# Exploring a nanobody interface, mutant by mutant

Our target is myb/SANT-like DNA-binding domain-containing protein 1, from Tephritidae.

Here is its sequence: MDAGKEKRKKRSQWHKEEVDLLLDLWEEKLPQLRGCKRNSHVYADMAVEMATRGFVFSANEIQVKIHNLTNKYRDEKKIVGPSGGTPSAWGHYNKVHQILGATSPLTWKQ

And here is our starting nanobody, numbered sequentially along the chain: QVQLVETGGGLVQPGGSLRLSCTASGFTVSDHHMTWYRQAPGKQRELVAVIAKGNGRPNYTDSVRGRFTISRDNTKNMVYLQMNSLKPEDTAVYYCNVQRFGSWGQGTQVTVSS

Backbone model:
């Protein structure tokens, strides 16, 4: 038996309340995330805020989750599409759209 | 203007205890989330403990829960980390940090060795 080898596996699943808080923090920190070439300290700040609520995740876990939410949003946006149709069944779609879909007139042109 | 000074590090045997102190100036510690981080040689800095602003609840990373206690003395404007049942893996430079300002102290070395 290889007692020294751990099974590779995802960290603890994110519960709804943890994702809800993460999304609020992401929206709050978005100007800092967009304004800095190096933003690792922003993820560390988010990790501290989560930890004060008892939701202990590393800055890397926060960053990975945000990356995964971003990818999920992009996939869902293709399904929702400009032609309309069925709203997304993903419960976080509207909030992530509020975060990622927001643009200034200077940075978003059609 | 914002300054953090860590003291209380040293050499201790496994199973021993140390109490770290963080003296803060330029801000009131109870108005901010206060944290302890540590960085072992060749490793990234990692969160150890947090005490929330106000009448704040402490929280800990799993590796220290039950062994370390973060606390605050608002009258002295200080934050503490009581470290019990120390292990060689706790060997690191320990840093006090104030989330809002991104401020770091110089750190204090803790070495747990036989």
């Amino acid at each position: 038996m290889d007692a020294g080898k751990e099974k590779r596996k995802k960290r603890s699943q994110w519960h709804k309340e943890e994702v809800d808080l993460l999304l609020d923090l992401w929206e709050e920190k978005l100007p800092q995330l967009r304004g800095c070439k190096r933003n690792s300290h922003v993820y560390a700040d988010m990790a501290v805020e989560m930890a004060t609520r008892g939701f202990v995740f590393s800055a890397n876990e926060i960053q990975v989750k945000i990356h995964n939410l971003t990818n999920k949003y992009r996939d869902e946006k293709k399904i929702v599409g400009p032609s309309g149709g069925t709203p997304s069944a993903w419960g976080h779609y509207n909030k992530v759209h509020q975060i990622l879909g927001a643009t200034s007139p200077l940075t978003w042109k059609q | 203007q914002v300054q953090l000074v860590e003291t209380g590090g040293g050499l201790v045997q496994p199973g021993g205890s140390l109490r770290l102190s963080c003296t803060a100036s330029g801000f009131t510690v109870s108005d901010h989330h206060m944290t302890w981080y540590r960085q072992a040689p060749g490793k990234q800095r990692e969160l150890v403990a947090v005490i929330a602003k106000g009448n704040g609840r402490p929280n800990y990373t799993d590796s220290v829960r039950g062994r370390f206690t973060i606390s605050r003395d608002n009258t002295k404007n200080m934050v503490y980390l009581q470290m019990n049942s120390l292990k060689p893996e706790d060997t690191a430079v320990y840093y006090c940090n104030v989330q809002r300002f991104g401020s770091w102290g110089q750190g204090t070395q803790v070495t747990v060795s036989s």

Every structure and every effect on binding that follows is a computed prediction, not a measurement.

## p.His33Leu + p.Ala52Thr

The binder bearing p.His33Leu + p.Ala52Thr is predicted to underperform the starting design, our baseline. In that design, His33 in CDR1 rests against target Val48 and Thr52 and hydrogen-bonds to target Glu49, while Ala52 in CDR2 touches target Thr52. The mutant has no reliable placement on the target. Leucine cannot make that hydrogen bond, and threonine may crowd alanine's spot, but we can't separate the two effects. We keep neither.

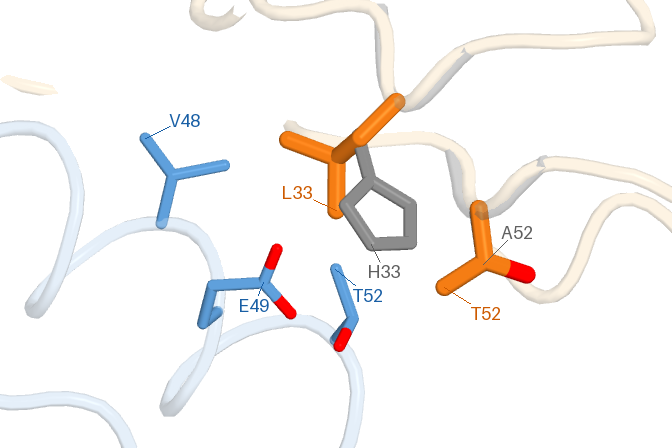
Here p.His33Leu + p.Ala52Thr is laid onto the baseline pose, with old side chains gray, new ones orange, and target Val48, Glu49 and Thr52 blue. Each close-up shows one of several predicted models, with close polar atoms joined by dashes; the text counts only contacts that most of the models share.

## p.Gln99Met

If we apply p.Gln99Met, binding is expected to stay about flat. The binder's Gln99, in CDR3, lies against target Asp45 and Val48. Methionine keeps Val48 and trades Asp45 for Glu49. It is similarly long and flexible, so glutamine's polar tip appears dispensable. With nothing gained, we stay with glutamine.

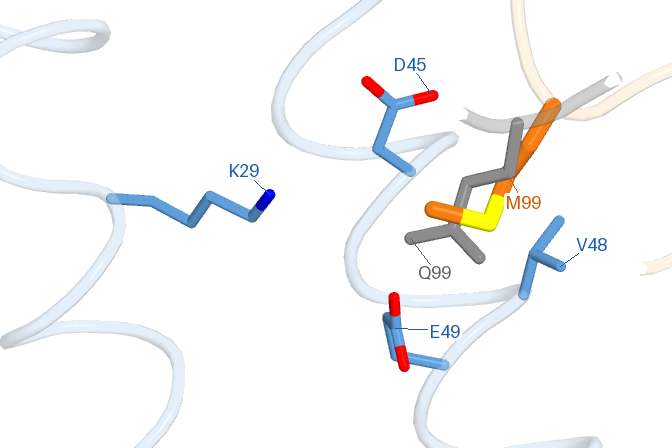
We see p.Gln99Met beside target Lys29, Asp45, Val48 and Glu49.

## p.Ala52Gly + p.Arg100Ser

The pair p.Ala52Gly + p.Arg100Ser seems to diminish predicted affinity. Glycine removes the methyl group that meets target Thr52 and may loosen CDR2. The binder's Arg100, in CDR3, has no consistent partner, though its charge could matter near the target's acidic residues. No convincing complex emerges to tell us which loss counts, and the baseline stands.

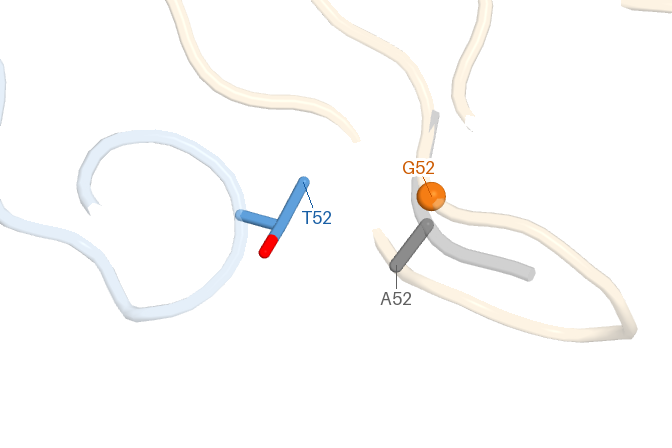
This view shows p.Ala52Gly with target Thr52.

## p.Val50Arg

The p.Val50Arg mutant underperforms the baseline in the prediction. The binder's Val50, in CDR2, nestles against Ala51 and Thr52 on the target helix, and with arginine the binding position becomes uncertain. Because this substitution comes alone, we can hold it responsible. A long, charged side chain probably fits poorly where a compact, nonpolar one meets the target's methyl groups. Valine stays.

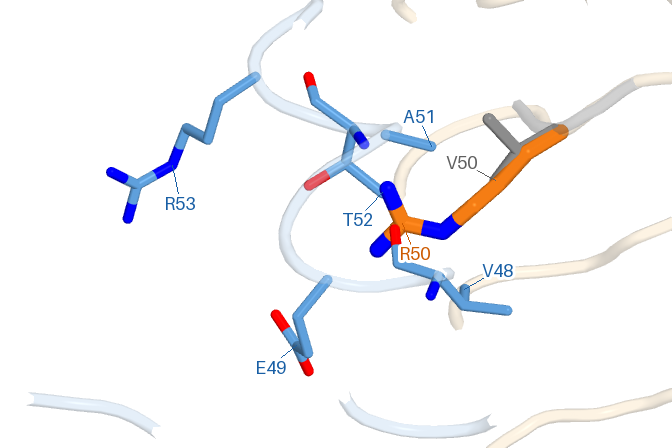
Overlaid on the baseline pose, p.Val50Arg appears with target Val48, Glu49, Ala51, Thr52 and Arg53.

## p.His33Ile + p.Gln99Ala

Apply p.His33Ile + p.Gln99Ala, and predicted binding goes down. Both original residues touch target Val48, with His33 also bonding to target Glu49 and Gln99 reaching target Asp45. Isoleucine has no polar group to offer, and alanine has little reach. Either could explain why the mutant finds no settled position, so we discard both.

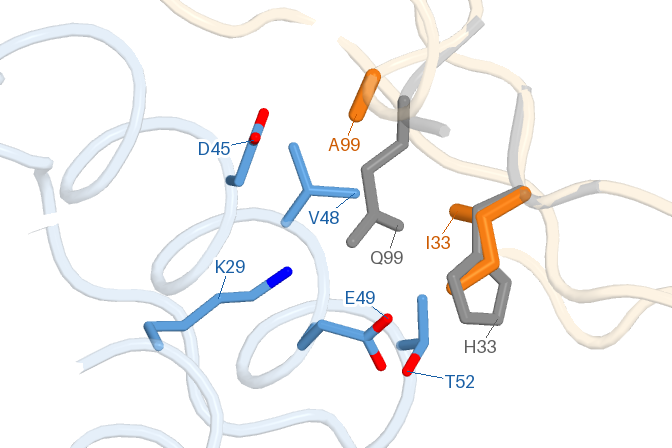
Target Lys29, Asp45, Val48, Glu49 and Thr52 accompany p.His33Ile + p.Gln99Ala, laid onto the baseline pose.

## p.Thr35Phe + p.Ala52Gly

Together, p.Thr35Phe + p.Ala52Gly appear to weaken modelled affinity. The binder's Thr35, in CDR1, touches target Val48, and its Ala52 touches target Thr52, but the mutant's contacts can't be trusted. A phenyl ring may be too large here. Notice, though, that glycine at binder position 52 has now featured in two losses, so it too is a suspect. Neither goes forward.

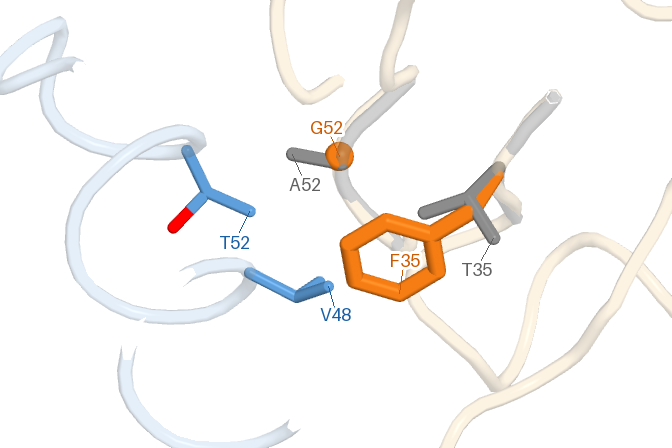
Here p.Thr35Phe + p.Ala52Gly is superimposed on the baseline pose, near target Val48 and Thr52.

## p.Val50Ser + p.Ala52Arg

The binder carrying p.Val50Ser + p.Ala52Arg is computed to fall short of the baseline. The original CDR2 residues form a small nonpolar patch against target Ala51 and Thr52. Serine makes it polar, arginine adds bulk and charge, and no dependable arrangement results. The patch plausibly needs to stay compact and hydrophobic, and we leave it as it was.

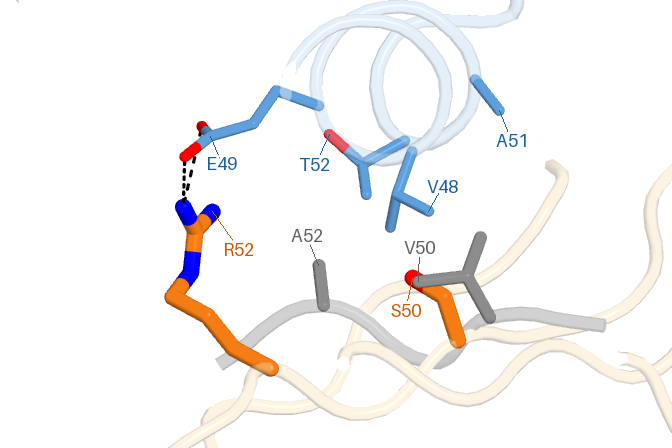
We see p.Val50Ser + p.Ala52Arg with target Val48, Glu49, Ala51 and Thr52.

## p.Arg100His + p.Gly102His

If we introduce p.Arg100His + p.Gly102His, binding is predicted to go up. Neither original CDR3 residue engages the target consistently. Now the binder's His100 grazes target Asp45, and its His102 leans on target His41. A ring in place of glycine offers new surface, which may extend the interface along the helix, although the credit belongs to the pair. This mutant becomes our baseline.

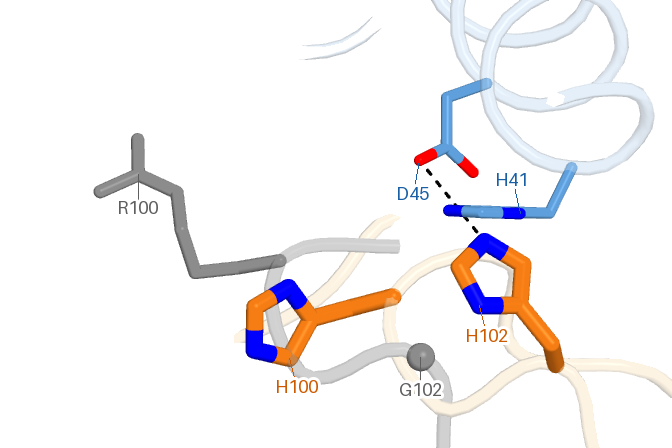
This close-up shows p.Arg100His + p.Gly102His with target His41 and Asp45.

## p.His33Arg + p.Asn59Tyr

The combination p.His33Arg + p.Asn59Tyr seems to cut predicted affinity sharply. In our new baseline, His33 contacts target Val48 and Thr52. Asn59, in CDR2, hydrogen-bonds to the backbone of target Ala51 and Thr52 and touches Gly54 in the adjoining target loop. Such bonds demand precise distances, which tyrosine is unlikely to reproduce, and arginine may pack less neatly than histidine. The mutant can't be placed with confidence, and we drop it.

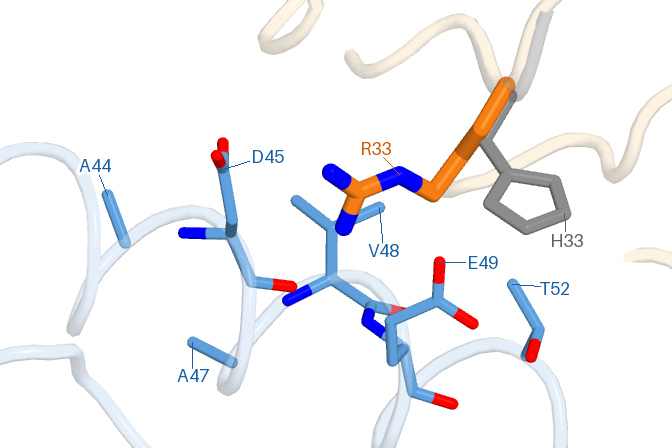
Laid onto the baseline pose, p.His33Arg is shown with target residues including Asp45, Val48, Glu49 and Thr52.

## p.Val50Pro + p.Asn59Tyr

With p.Val50Pro + p.Asn59Tyr, the binder is predicted to trail the baseline by a wide margin. Both original residues address target Ala51 and Thr52, valine through packing and asparagine through hydrogen bonds. Proline may distort the binder's strand, while tyrosine may crowd the end of the target helix. We get no clear binding mode and keep neither.

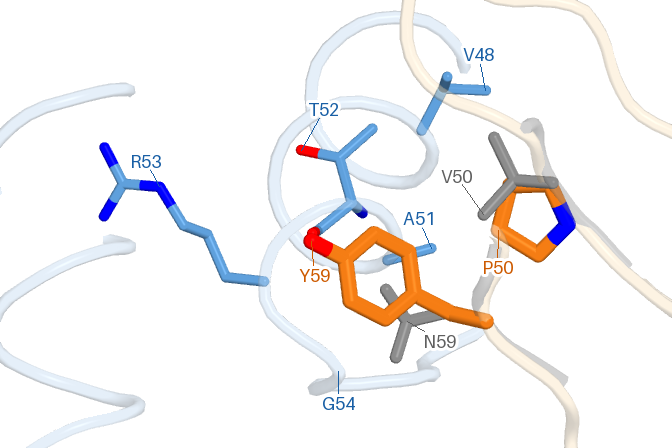
Here p.Val50Pro + p.Asn59Tyr is overlaid on the baseline pose, with target Val48, Ala51, Thr52, Arg53 and Gly54.

## p.Gln99Trp

Make the substitution p.Gln99Trp, and expected binding drops steeply. Glutamine fits against target Asp45 and Val48, whereas tryptophan leaves the complex poorly defined. Remember that methionine is tolerated here in the starting design, so losing the amide is an unlikely explanation. The rigid double ring is probably too big. The baseline holds.

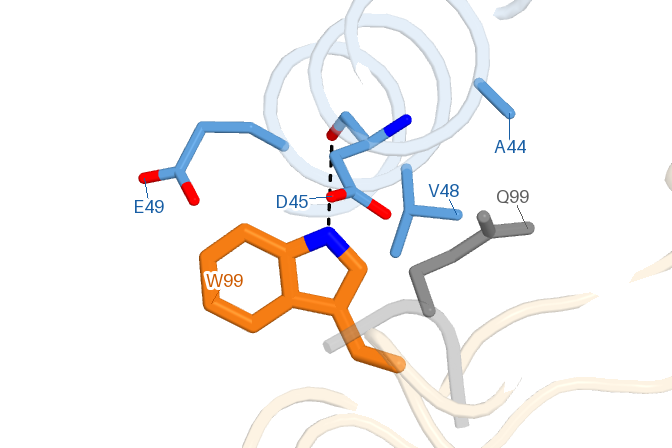
Target Ala44, Asp45, Val48 and Glu49 are drawn around p.Gln99Trp.

## p.Gln99Pro + p.His102Gly

The pair p.Gln99Pro + p.His102Gly appears to diminish computed affinity greatly. Proline replaces the side chain lying on target Asp45 and Val48 and may bend CDR3. Glycine takes away the ring that meets target His41. Without a credible bound structure we can't divide the blame, and both are set aside.

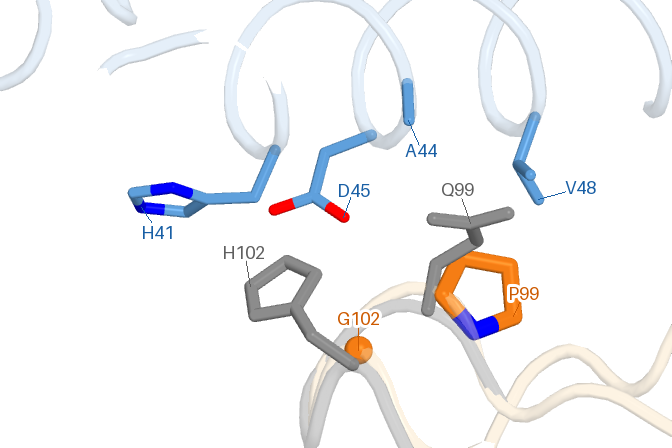
On the baseline pose, we see p.Gln99Pro + p.His102Gly with target His41, Ala44, Asp45 and Val48.

## p.His33Phe + p.His102Phe

The binder bearing p.His33Phe + p.His102Phe fares far worse than the baseline in the prediction. Its original histidines meet target Val48 and Thr52 from CDR1, and target His41 from CDR3. Phenylalanine keeps a flat ring at each site, yet the binder loses its well-defined position. At least one site may need histidine's smaller size or its nitrogens. We retain both histidines.

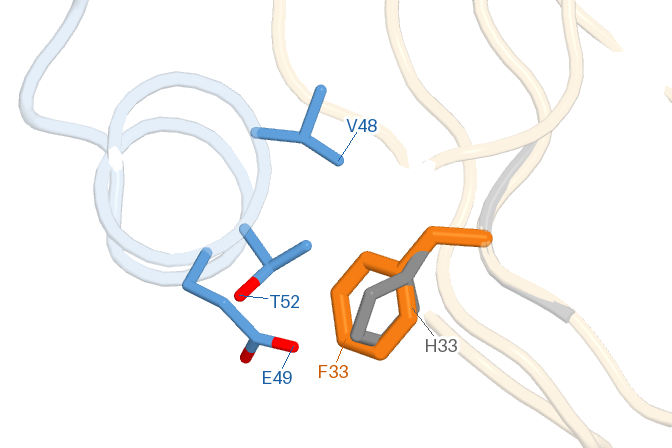
This overlay on the baseline pose shows p.His33Phe with target Val48, Glu49 and Thr52.

## p.Asn59Phe + p.His102Asn

If we apply p.Asn59Phe + p.His102Asn, modelled binding falls a long way. Phenylalanine's side chain cannot hydrogen-bond to the backbone of target Ala51 and Thr52, and asparagine offers target His41 less surface than a ring does. The mutant's placement is unreliable, so we move on without it. Every mutant with an aromatic at binder position 59 does badly, though always with another substitution alongside.

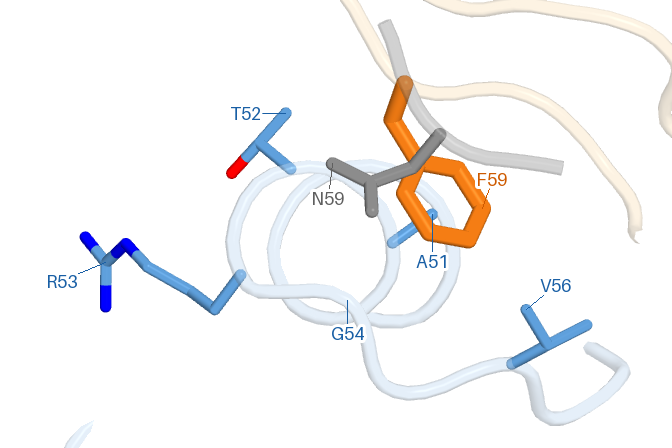
Here is p.Asn59Phe with target Ala51, Thr52, Arg53, Gly54 and Val56.

## p.Thr35Asp + p.Val50Gly

Combining p.Thr35Asp + p.Val50Gly seems to erode predicted affinity severely. Aspartate puts a charge where threonine meets the hydrophobic target Val48, on a helix that is already acidic. Glycine strips away the side chain covering target Ala51 and Thr52. Either could account for the lack of a convincing complex, and our baseline is unchanged.

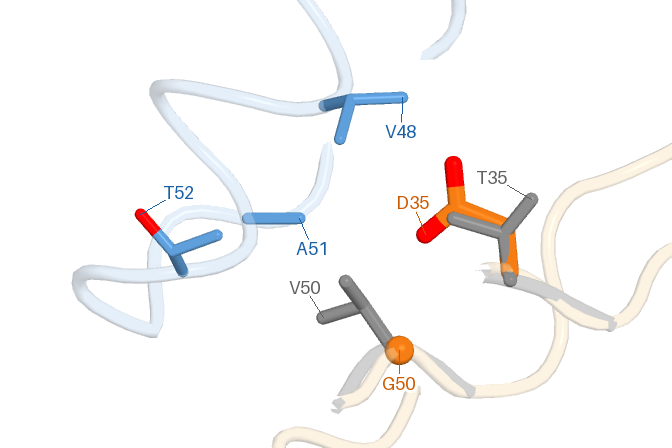
Superimposed on the baseline pose, p.Thr35Asp + p.Val50Gly appears with target Val48, Ala51 and Thr52.

## p.Gln99His

The binder bearing p.Gln99His is predicted to outperform the baseline. Histidine keeps glutamine's contacts with target Asp45 and Val48, adds target Glu49, and hydrogen-bonds to the Asp45 backbone. That apparently outweighs the binder's His33 losing touch with target Val48. Why histidine? It is more compact than tryptophan and, unlike methionine, can donate a side-chain hydrogen bond, a combination that seems to suit this spot. We carry it forward.

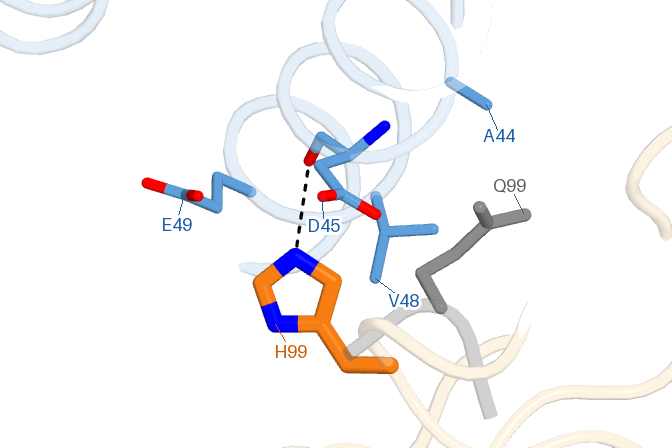
We see p.Gln99His beside target Ala44, Asp45, Val48 and Glu49.

## p.Thr35Ile + p.Phe101Tyr

Add p.Thr35Ile + p.Phe101Tyr, and binding is expected to rise. The binder's Ile35 meets target Val48, as threonine does, with a similarly branched but wholly nonpolar side chain. Elsewhere, binder His33 regains target Val48, and the binder's framework Leu47 now reaches target Ala51. Position 101 in CDR3 makes no lasting contact with either side chain. A better hydrophobic fit at position 35 is a tempting explanation, but tyrosine could act indirectly. We keep both.

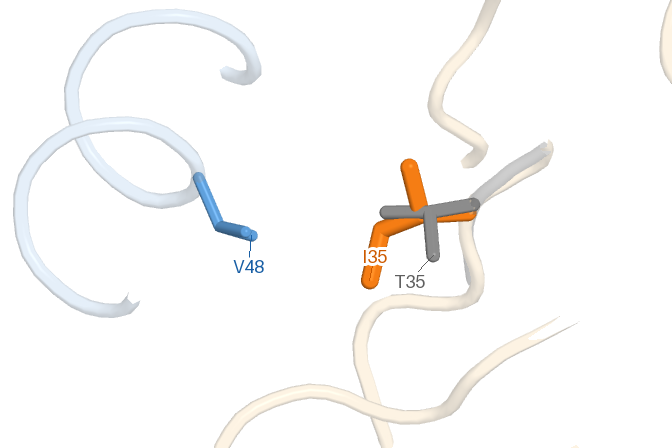
This close-up shows p.Thr35Ile with target Val48.

## What this target wants from a binder

Our best design carries p.Thr35Ile + p.Gln99His + p.Arg100His + p.Phe101Tyr + p.Gly102His. It is predicted to bind far better than the starting nanobody, though confidence in its modelled interface is only moderate.

Here is its sequence: QVQLVETGGGLVQPGGSLRLSCTASGFTVSDHHMIWYRQAPGKQRELVAVIAKGNGRPNYTDSVRGRFTISRDNTKNMVYLQMNSLKPEDTAVYYCNVHHYHSWGQGTQVTVSS

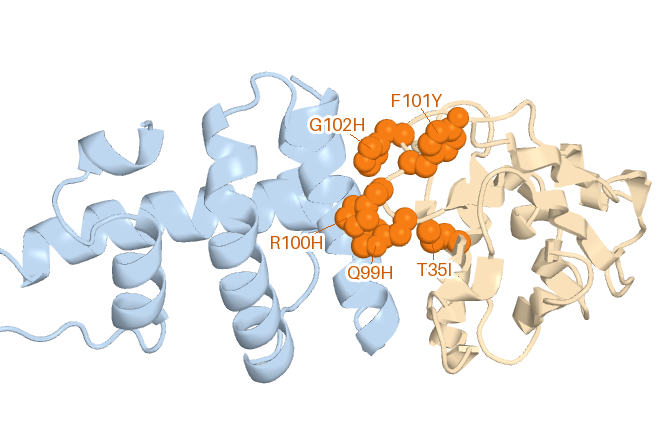
In the whole final complex, the target is pale blue, the binder pale orange, and side chains that differ from the start are orange spheres.

Let's walk along the target helix. Around its His41, Asp45 and Glu49, the predictions favor compact, polar rings from CDR3. In the final design, binder His99 hydrogen-bonds to the backbone of target Asp45. Binder His100 and His102 also hydrogen-bond to that aspartate, and His102 rests on target His41.

Over target Val48, Ala51 and Thr52, they favor modest hydrophobic side chains, namely the binder's Ile35, Leu47 and Val50, together with its His33. Where the helix ends, they favor keeping binder Asn59, whose short amide bonds to the target backbone. Binder Ala52 also looks worth keeping, although it is not among the final contacts. The evidence for binder positions 33, 52 and 59 comes only from paired substitutions.

And what should you avoid? Most clearly, the predictions disfavor arginine at binder position 50 and tryptophan at 99. More tentatively, they argue against aromatics at 59, charge beside target Val48, and glycine or proline in place of a contacting side chain. What they favor is a snug nonpolar center with well-placed hydrogen bonds on either side.